The surface covered by this minibinder is rich in aspartates and glutamates, with aromatic and aliphatic side chains lying among them. Built from loops, helices and a few strand residues, it belongs to a Knr4/Smi1-like domain-containing protein from Acinetobacter.

The target sequence, which may be one domain of that protein: MRIKLIEVLTKNNWNIEERSYKGDENISGFDHLPIELQEILMNYKTISNPSDVAWFFTIAEIRGETESEFDWEELRHQSLDAAMNDVEINRINNFWDHHFCFLMSVKNGYSYLAICLEGKNKNKVVYGYEPEYEEVDVIFDSFDDFSNTLIKYISNQSRFRVFDQIF

The 70-residue starting binder: MSENWTREDWAKKEKELREKMKVLKKYWDKETEERKKKKMKEAYKNPELFEEFLEEMREDYKEIKEKLGQ

Predicted starting complex, target first:
């Protein structure tokens, strides 16, 4: 399998490790992701930028099979920890039940990219950050748009302000 | 001087904070809880702010333990 994004990341000194395990995955929402993203998250154990402040949440990381101790559900937990009532709790859980976080960053506080799993923004990429993680901006119409933009950004062919905050 | 933390740096400190907050929340009134939770949300902006808040929680935790004779 050849994935253009992975080739570009490798050439630009990203930390990438292939996954040896080929188990069937029972991760909520995974089967609804764009196929290329499913392949990336399934076939790689580690994908992080050179400074290790931004990384993809591979299936291996979500299942706790890596050395990383960072919880895939961390942002849901942070929001729930700050919730003051059941209305807020329900809103937070509804958001995270329908958004799949696939990339996390700690470069400038916590921020993330997620795929919308349903509704009018289905399959679009959203960007969220502290302190109101569930108040997101739609920044790409698809994972393909995200992938192509990241390739150009990493290759110094274009600028993208959101990626300046992430990477 | 402020430095960026890696994912492992954040994970370790967050675990401590969450553990202490779980205990402290039992002793806060609603006004205090709202104020601390708002400040907690701001602390995730960078390591310096997070260390300041974590140290505040460490001090609050010590104070509660002293009042309880522990």
């Amino acid at each position: 399998m050849r994935i253009k994004l992975i080739e570009v990341l490798t050439k630009n000194n990203w930390n990438i490790e292939e996954r040896s395990y080929k188990g069937d995955e029972n991760i909520s929402g995974f089967d609804h992701l764009p196929i290329e993203l499913q392949e990336i998250l399934m076939n790689y154990k580690t994908i992080s930028n050179p400074s290790d402040v931004a990384w993809f949440f591979t299936i291996a990381e979500i299942r706790g099979e890596t050395e990383s101790e960072f919880d895939w559900e961390e942002l849901r937990h942070q929001s729930l920890d700050a919730a003051m009532n059941d209305v807020e709790i329900n809103r937070i859980n509804n958001f995270w039940d329908h958004h799949f976080c696939f990339l996390m960053s700690v470069k400038n506080g916590y921020s993330y990219l997620a795929i919308c799993l349903e509704g009018k923004n289905k399959n679009k990429v959203v960007y969220g950050y502290e302190p109101e993680y569930e108040e997101v901006d739609v920044i790409f119409d698809s994972f393909d748009d995200f992938s192509n933009t990241l390739i150009k950004y990493i290759s110094n062919q274009s600028r993208f302000r959101v990626f300046d905050q992430i990477f | 001087m402020s430095e960026n933390w890696t994912r492992e740096d954040w994970a370790k400190k967050e675990k401590e904070l969450r553990e202490k907050m779980k205990v402290l929340k039992k002793y806060w009134d609603k006004e205090t809880e709202e104020r601390k939770k708002k400040k907690m949300k701001e602390a995730y902006k960078n390591p310096e702010l997070f260390e300041e808040f974590l140290e505040e929680m460490r001090e609050d935790y010590k104070e509660i333990k002293e009042k309880l004779g522990q």

All structures and binding effects described here were predicted, and none were measured. Each variant added an edit to the parent sequence, meaning the best design so far, and only improvements were carried forward.

The first edit, E14M, replaced a glutamate in binder helix 1 that rested against the like-charged Glu74 of the target. In this variant, the binder's predicted hold on the target was about the same. Methionine touched target Glu74 and Gln78, while binder Arg7 gained contact with target Phe70 and binder Tyr44 lost it with target Tyr110. Any relief of repulsion may have been offset, and the parent sequence stood.

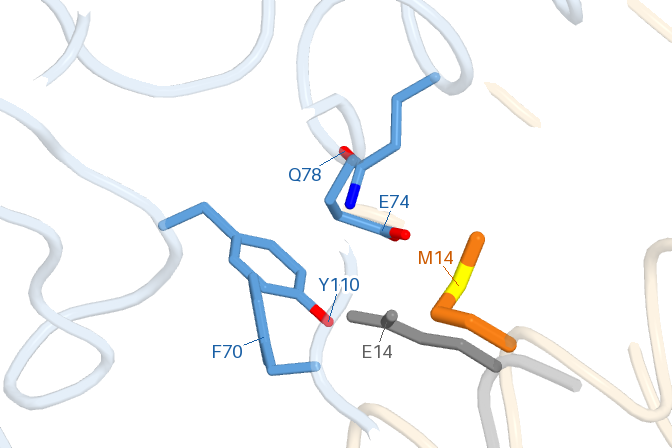
E14M with target Phe70, Glu74, Gln78 and Tyr110, showing the old side chain in gray, the new one in orange and target residues in blue. These views use one predicted model apiece and draw its polar contacts as dashes; the text goes by what most predictions agree on, which may be fewer bonds.

R7M changed a helix 1 arginine that formed salt bridges with target Asp52 and Glu61 and lay against Trp55. In its presence, modelled binding appeared diminished. The binder could not be placed reliably, but a neutral side chain would presumably forfeit both salt bridges.

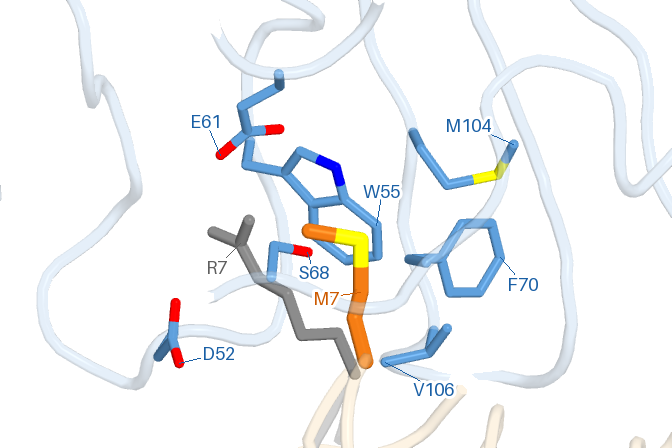
R7M laid onto the parent's pose, near target Asp52, Trp55 and Glu61.

In binder helix 2, E33L replaced a glutamate touching target Met84. Compared with the parent sequence, this binder showed a loss of predicted affinity. Leucine beside methionine is chemically reasonable, and with no dependable model of the complex, the loss went unexplained.

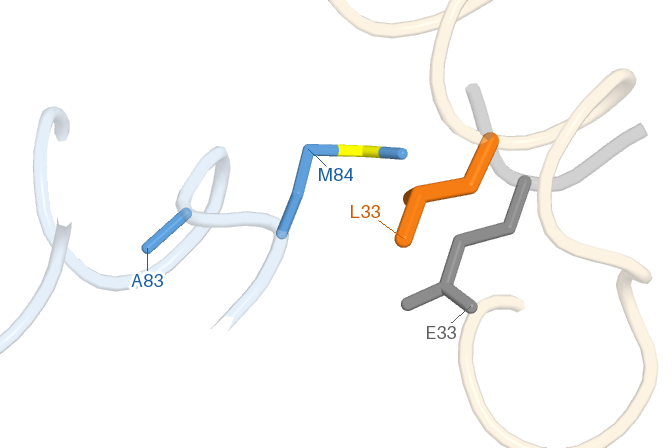
E33L beside target Ala83 and Met84.

W10I exchanged the helix 1 tryptophan that leaned on target Val106 and Tyr110. The variant's computed hold was weaker. Its placement was uncertain, though isoleucine may be too small to cover the patch that the broad indole ring spanned.

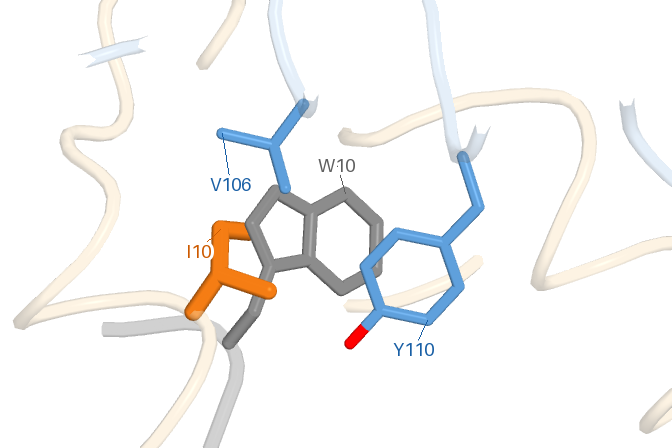
W10I with target Val106 and Tyr110.

K41W altered a helix 2 lysine that ran along target Ala82 and Pro131 and paired with Glu132. With tryptophan there, predicted binding appeared reduced, and no clear binding arrangement emerged. Lysine probably suits this spot by offering both a slim nonpolar stem and a charged tip.

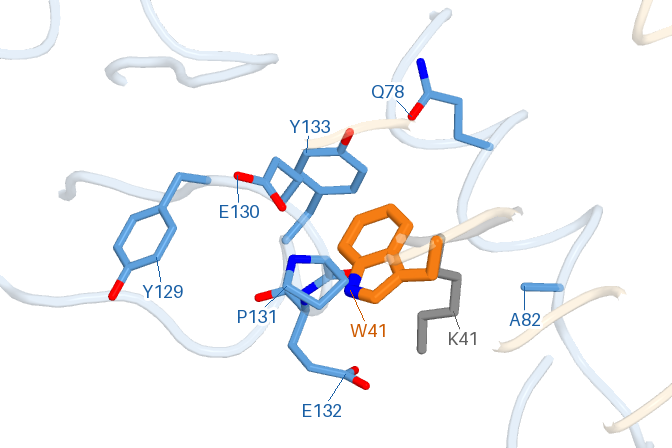
K41W overlaid on the parent's pose, with target Ala82, Pro131 and Glu132.

R7W returned to the binder arginine that met target Asp52, Glu61 and Trp55. Relative to the parent sequence, the variant lost predicted affinity. Its contacts could not be assigned, but an aromatic ring was apparently no substitute for a positive charge between two acids.

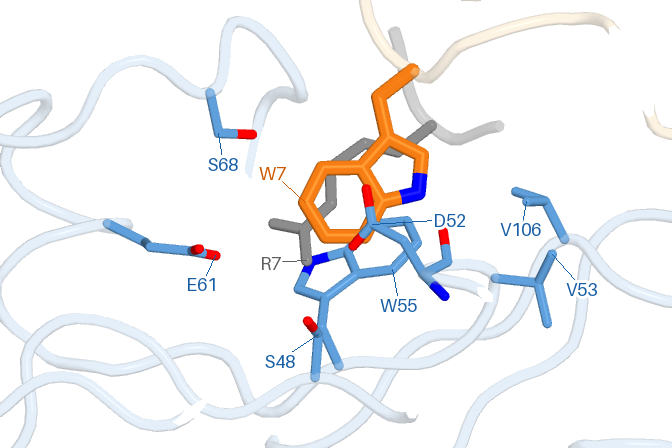
R7W laid onto the parent's pose, among target Asp52, Trp55 and Glu61.

Y44L replaced the helix 2 tyrosine resting on target Gln78 and Tyr110. In this variant, the modelled hold was weaker and the binder's position unresolved. Leucine lacks both the ring and the hydroxyl, and either absence could have mattered.

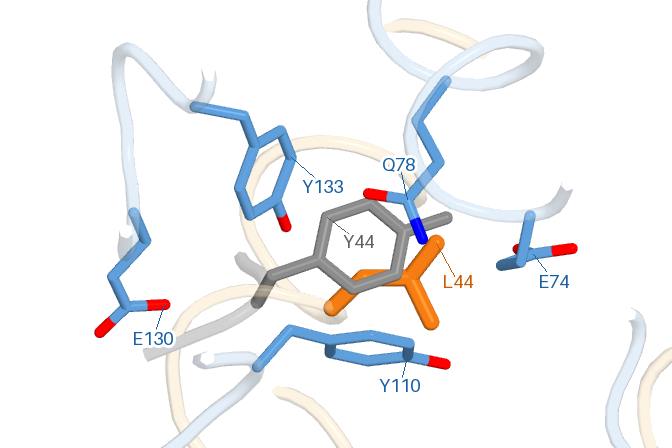
Y44L with target Gln78, Tyr110 and Glu130.

M40N put asparagine in place of a helix 2 methionine lying over target Asp81 and Ala82. In its presence, computed binding appeared diminished. There was no trustworthy structure to inspect, although a shorter, polar side chain would plausibly leave that surface less well covered.

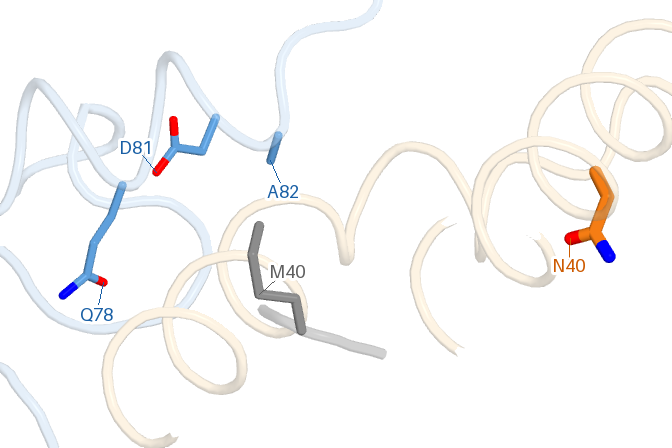
M40N superimposed on the parent's pose, by target Gln78, Asp81 and Ala82.

K45V changed the helix 2 lysine that touched target Glu130. Against the parent sequence, this binder showed lower predicted affinity. How it would sit was unclear, but valine may lack the reach and charge to complement the glutamate.

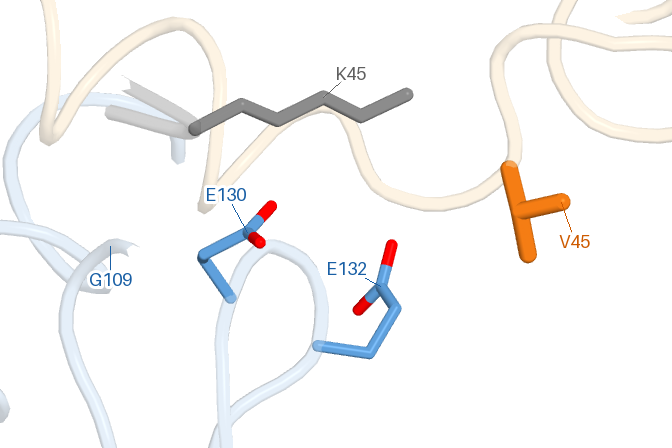
K45V laid onto the parent's pose, near target Gly109, Glu130 and Glu132.

N4Q lengthened a binder loop residue that only grazed target Lys107. In the N4Q variant, the predicted hold was much stronger. Gln4 settled against target Val53 and hydrogen-bonded to the backbone of Val106, suggesting that one extra methylene brought the amide within reach. Binder Arg7 and Glu8 also gained packing with target Phe70 and Ser68, respectively, while binder Tyr44 let go of target Glu130. This variant became the parent sequence.

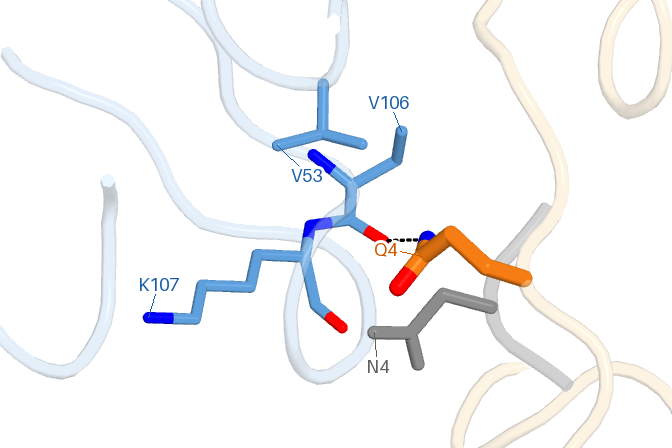
N4Q with target Val53, Val106 and Lys107.

On that background, R18H replaced a helix 1 arginine salt-bridged to target Glu74 and Asp81. With histidine present, modelled binding appeared greatly diminished. His18 made only a hydrogen bond to Glu74. Contacts shifted elsewhere too, including new backbone hydrogen bonds to target Lys107 and Asp52, but these seemingly could not compensate for a short, mostly neutral side chain facing two acids.

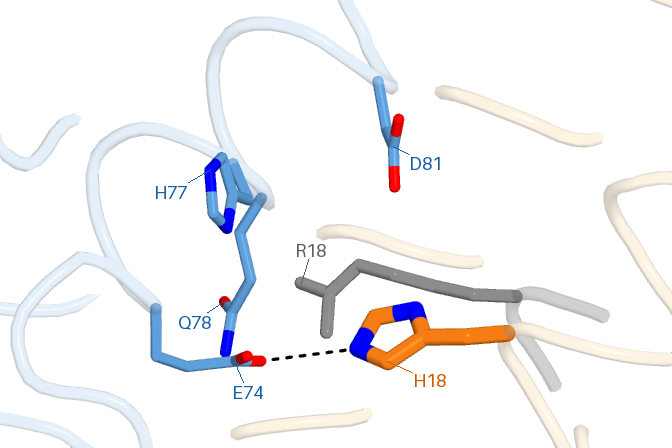
R18H facing target Glu74, His77, Gln78 and Asp81.

E14R reversed the charge of binder Glu14, which still sat near target Glu74 and now also touched and hydrogen-bonded to Tyr110. Compared with the parent sequence, the variant showed a large loss of predicted affinity and had no reliable placement. Since methionine had been tolerated earlier, arginine's bulk or its charge near binder Arg18 may have been the trouble, or the newer bond to Tyr110 may have become important.

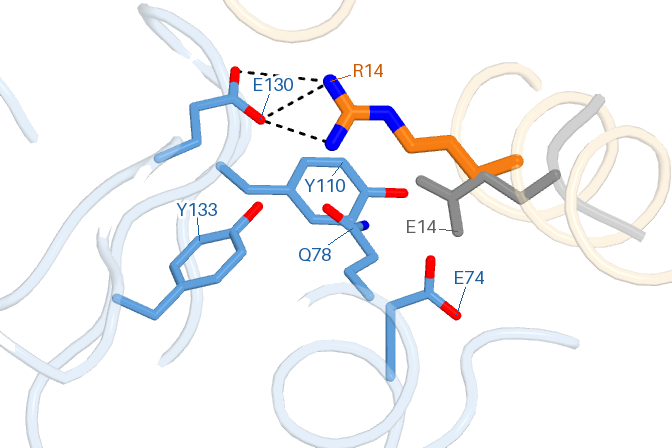
E14R with target Glu74, Gln78 and Tyr110.

K45H revisited the binder lysine beside target Glu130. The variant's computed hold was far weaker, and its contacts remained uncertain. Like valine, histidine is shorter than lysine and largely uncharged, which points to a need for a long, positive side chain.

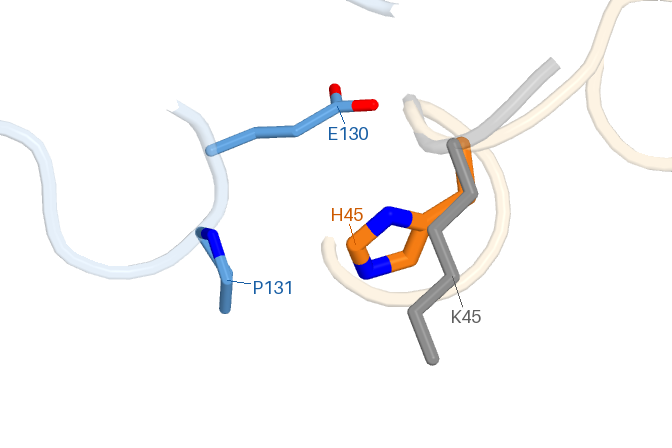
K45H next to target Glu130 and Pro131.

A11Y enlarged a helix 1 alanine that lay against target Phe70. In its presence, predicted binding appeared sharply reduced. The complex did not resolve into a dependable arrangement, perhaps because tyrosine needed more room than this spot allowed.

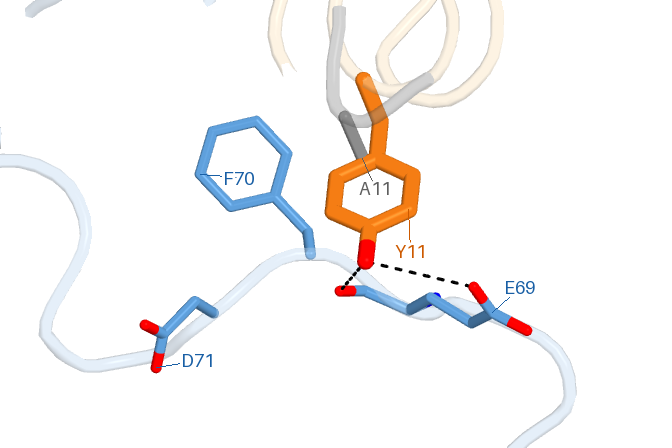
A11Y beside target Glu69, Phe70 and Asp71.

K13G removed a helix 1 side chain that had no consistent contact with the target. Relative to the parent sequence, this binder showed a gain in predicted affinity. Glycine made no lasting contact either, and binder Lys37 stopped packing against target Asp81. The contacts do not explain the gain, and glycine usually destabilizes helices. K13G joined N4Q in the parent sequence.

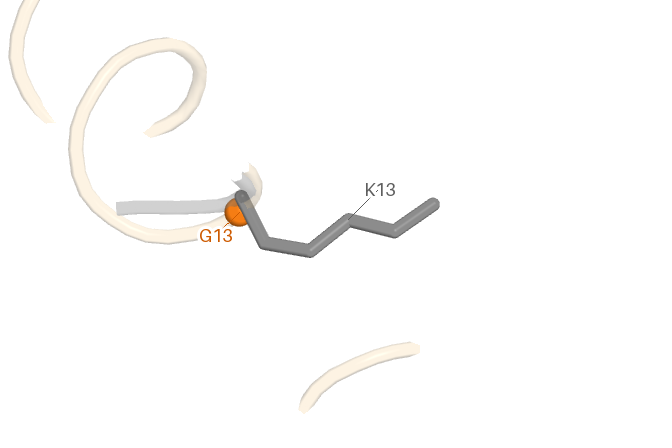
K13G, with no target residue close enough to be drawn.

A11R again replaced the binder alanine against target Phe70. In this variant, the modelled hold was much weaker. Arginine touched target Glu69 and Phe70, but binder Glu8 lost its hydrogen bonds to target Ser68 and the Glu69 backbone. Taken with A11Y, this suggests that a large residue here disturbs the fit against that target loop.

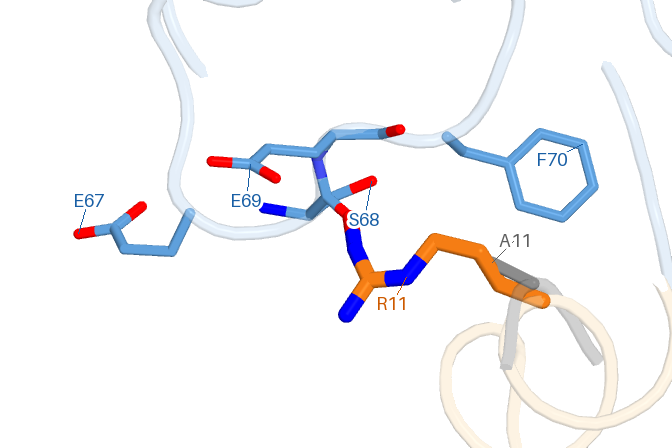
A11R along target Glu67, Ser68, Glu69 and Phe70.

R7Y swapped out the binder arginine that bridged target Asp52 and Glu61 and now touched both Trp55 and Phe70. With tyrosine present, computed binding appeared greatly diminished, leaving no credible binding geometry. As with methionine and tryptophan, the missing charge was the likely cause.

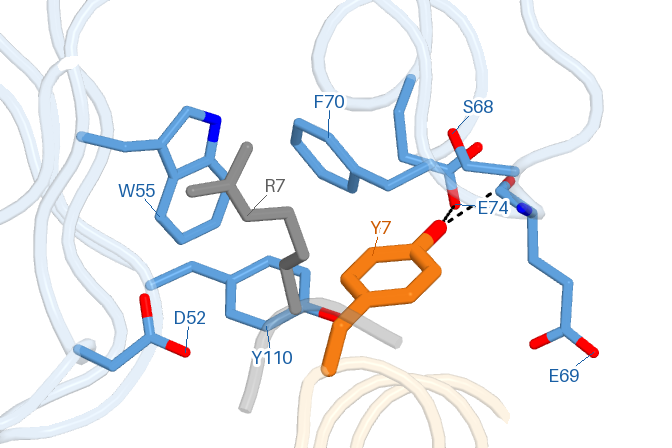
R7Y with target Asp52, Trp55 and Phe70.

Y44F took just the hydroxyl off the binder tyrosine that contacted target Gln78 and Tyr110. In comparison to the parent sequence, the variant showed a large drop in predicted affinity. Phenylalanine kept both contacts, and binder Ala11 added one with target Glu69. The hydroxyl, also absent in Y44L, therefore seems to matter, although the contacts do not show why.

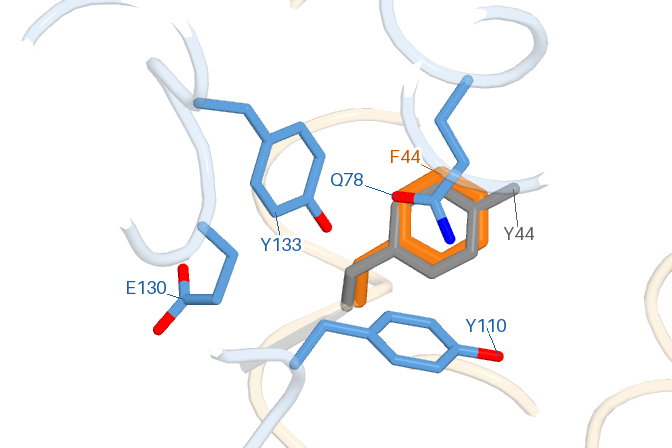
Y44F among target Gln78, Tyr110, Glu130 and Tyr133.

E8K reversed the charge of the helix 1 glutamate hydrogen-bonded to target Ser68 and the Glu69 backbone. The variant's predicted hold was far weaker. Lys8 found no stable partner, and among other shifts, binder Ala11 came off target Phe70. Acidic as the target is, this loop probably calls for a hydrogen-bond acceptor, which lysine's side chain cannot supply.

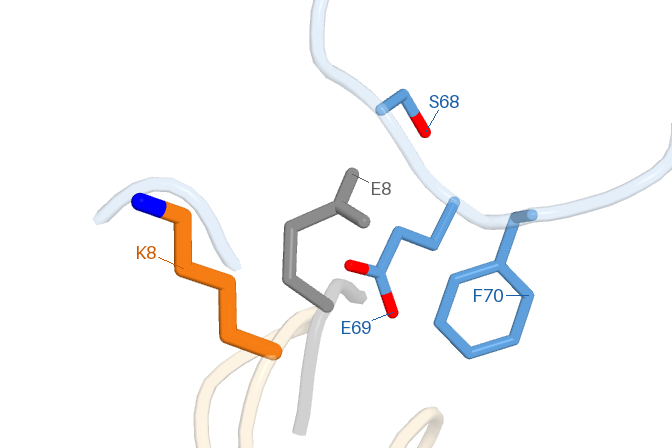
E8K near target Ser68, Glu69 and Phe70.

The best design was N4Q+K13G, which had a confidently modelled interface and was predicted to bind far better than the starting binder.

Its sequence: MSEQWTREDWAKGEKELREKMKVLKKYWDKETEERKKKKMKEAYKNPELFEEFLEEMREDYKEIKEKLGQ

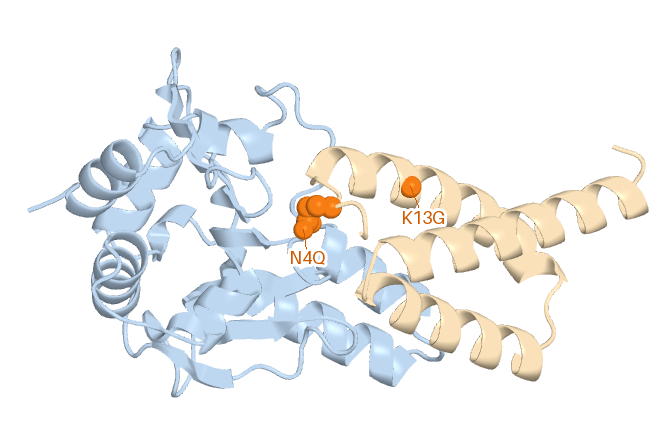
The whole N4Q+K13G complex, with the target in pale blue, the binder in pale orange and the edited positions as orange spheres.

For this target, the predictions favor long, positive side chains placed against particular acids: binder Arg7 at target Asp52 and Glu61, Arg18 at Glu74 and Asp81, Lys41 at Glu132, and Lys45 at Glu130. They also favor polar groups that reach the target's loops, with binder Gln4 bonding to the Val106 backbone and binder Glu8 to Ser68 and the Glu69 backbone. For packing, they prefer the binder's large Trp10, its Met40, its Tyr44 with the hydroxyl intact, and a small residue at position 11. Binder Gly13 and Glu33 were preferred for reasons that remain unclear.

The same predictions argue against neutralizing those arginines and lysines, trimming the large packing residues or crowding position 11. They also discourage adding positive charge simply because the target is acidic, since at binder positions 8, 11 and 14 it came with a large loss of predicted affinity.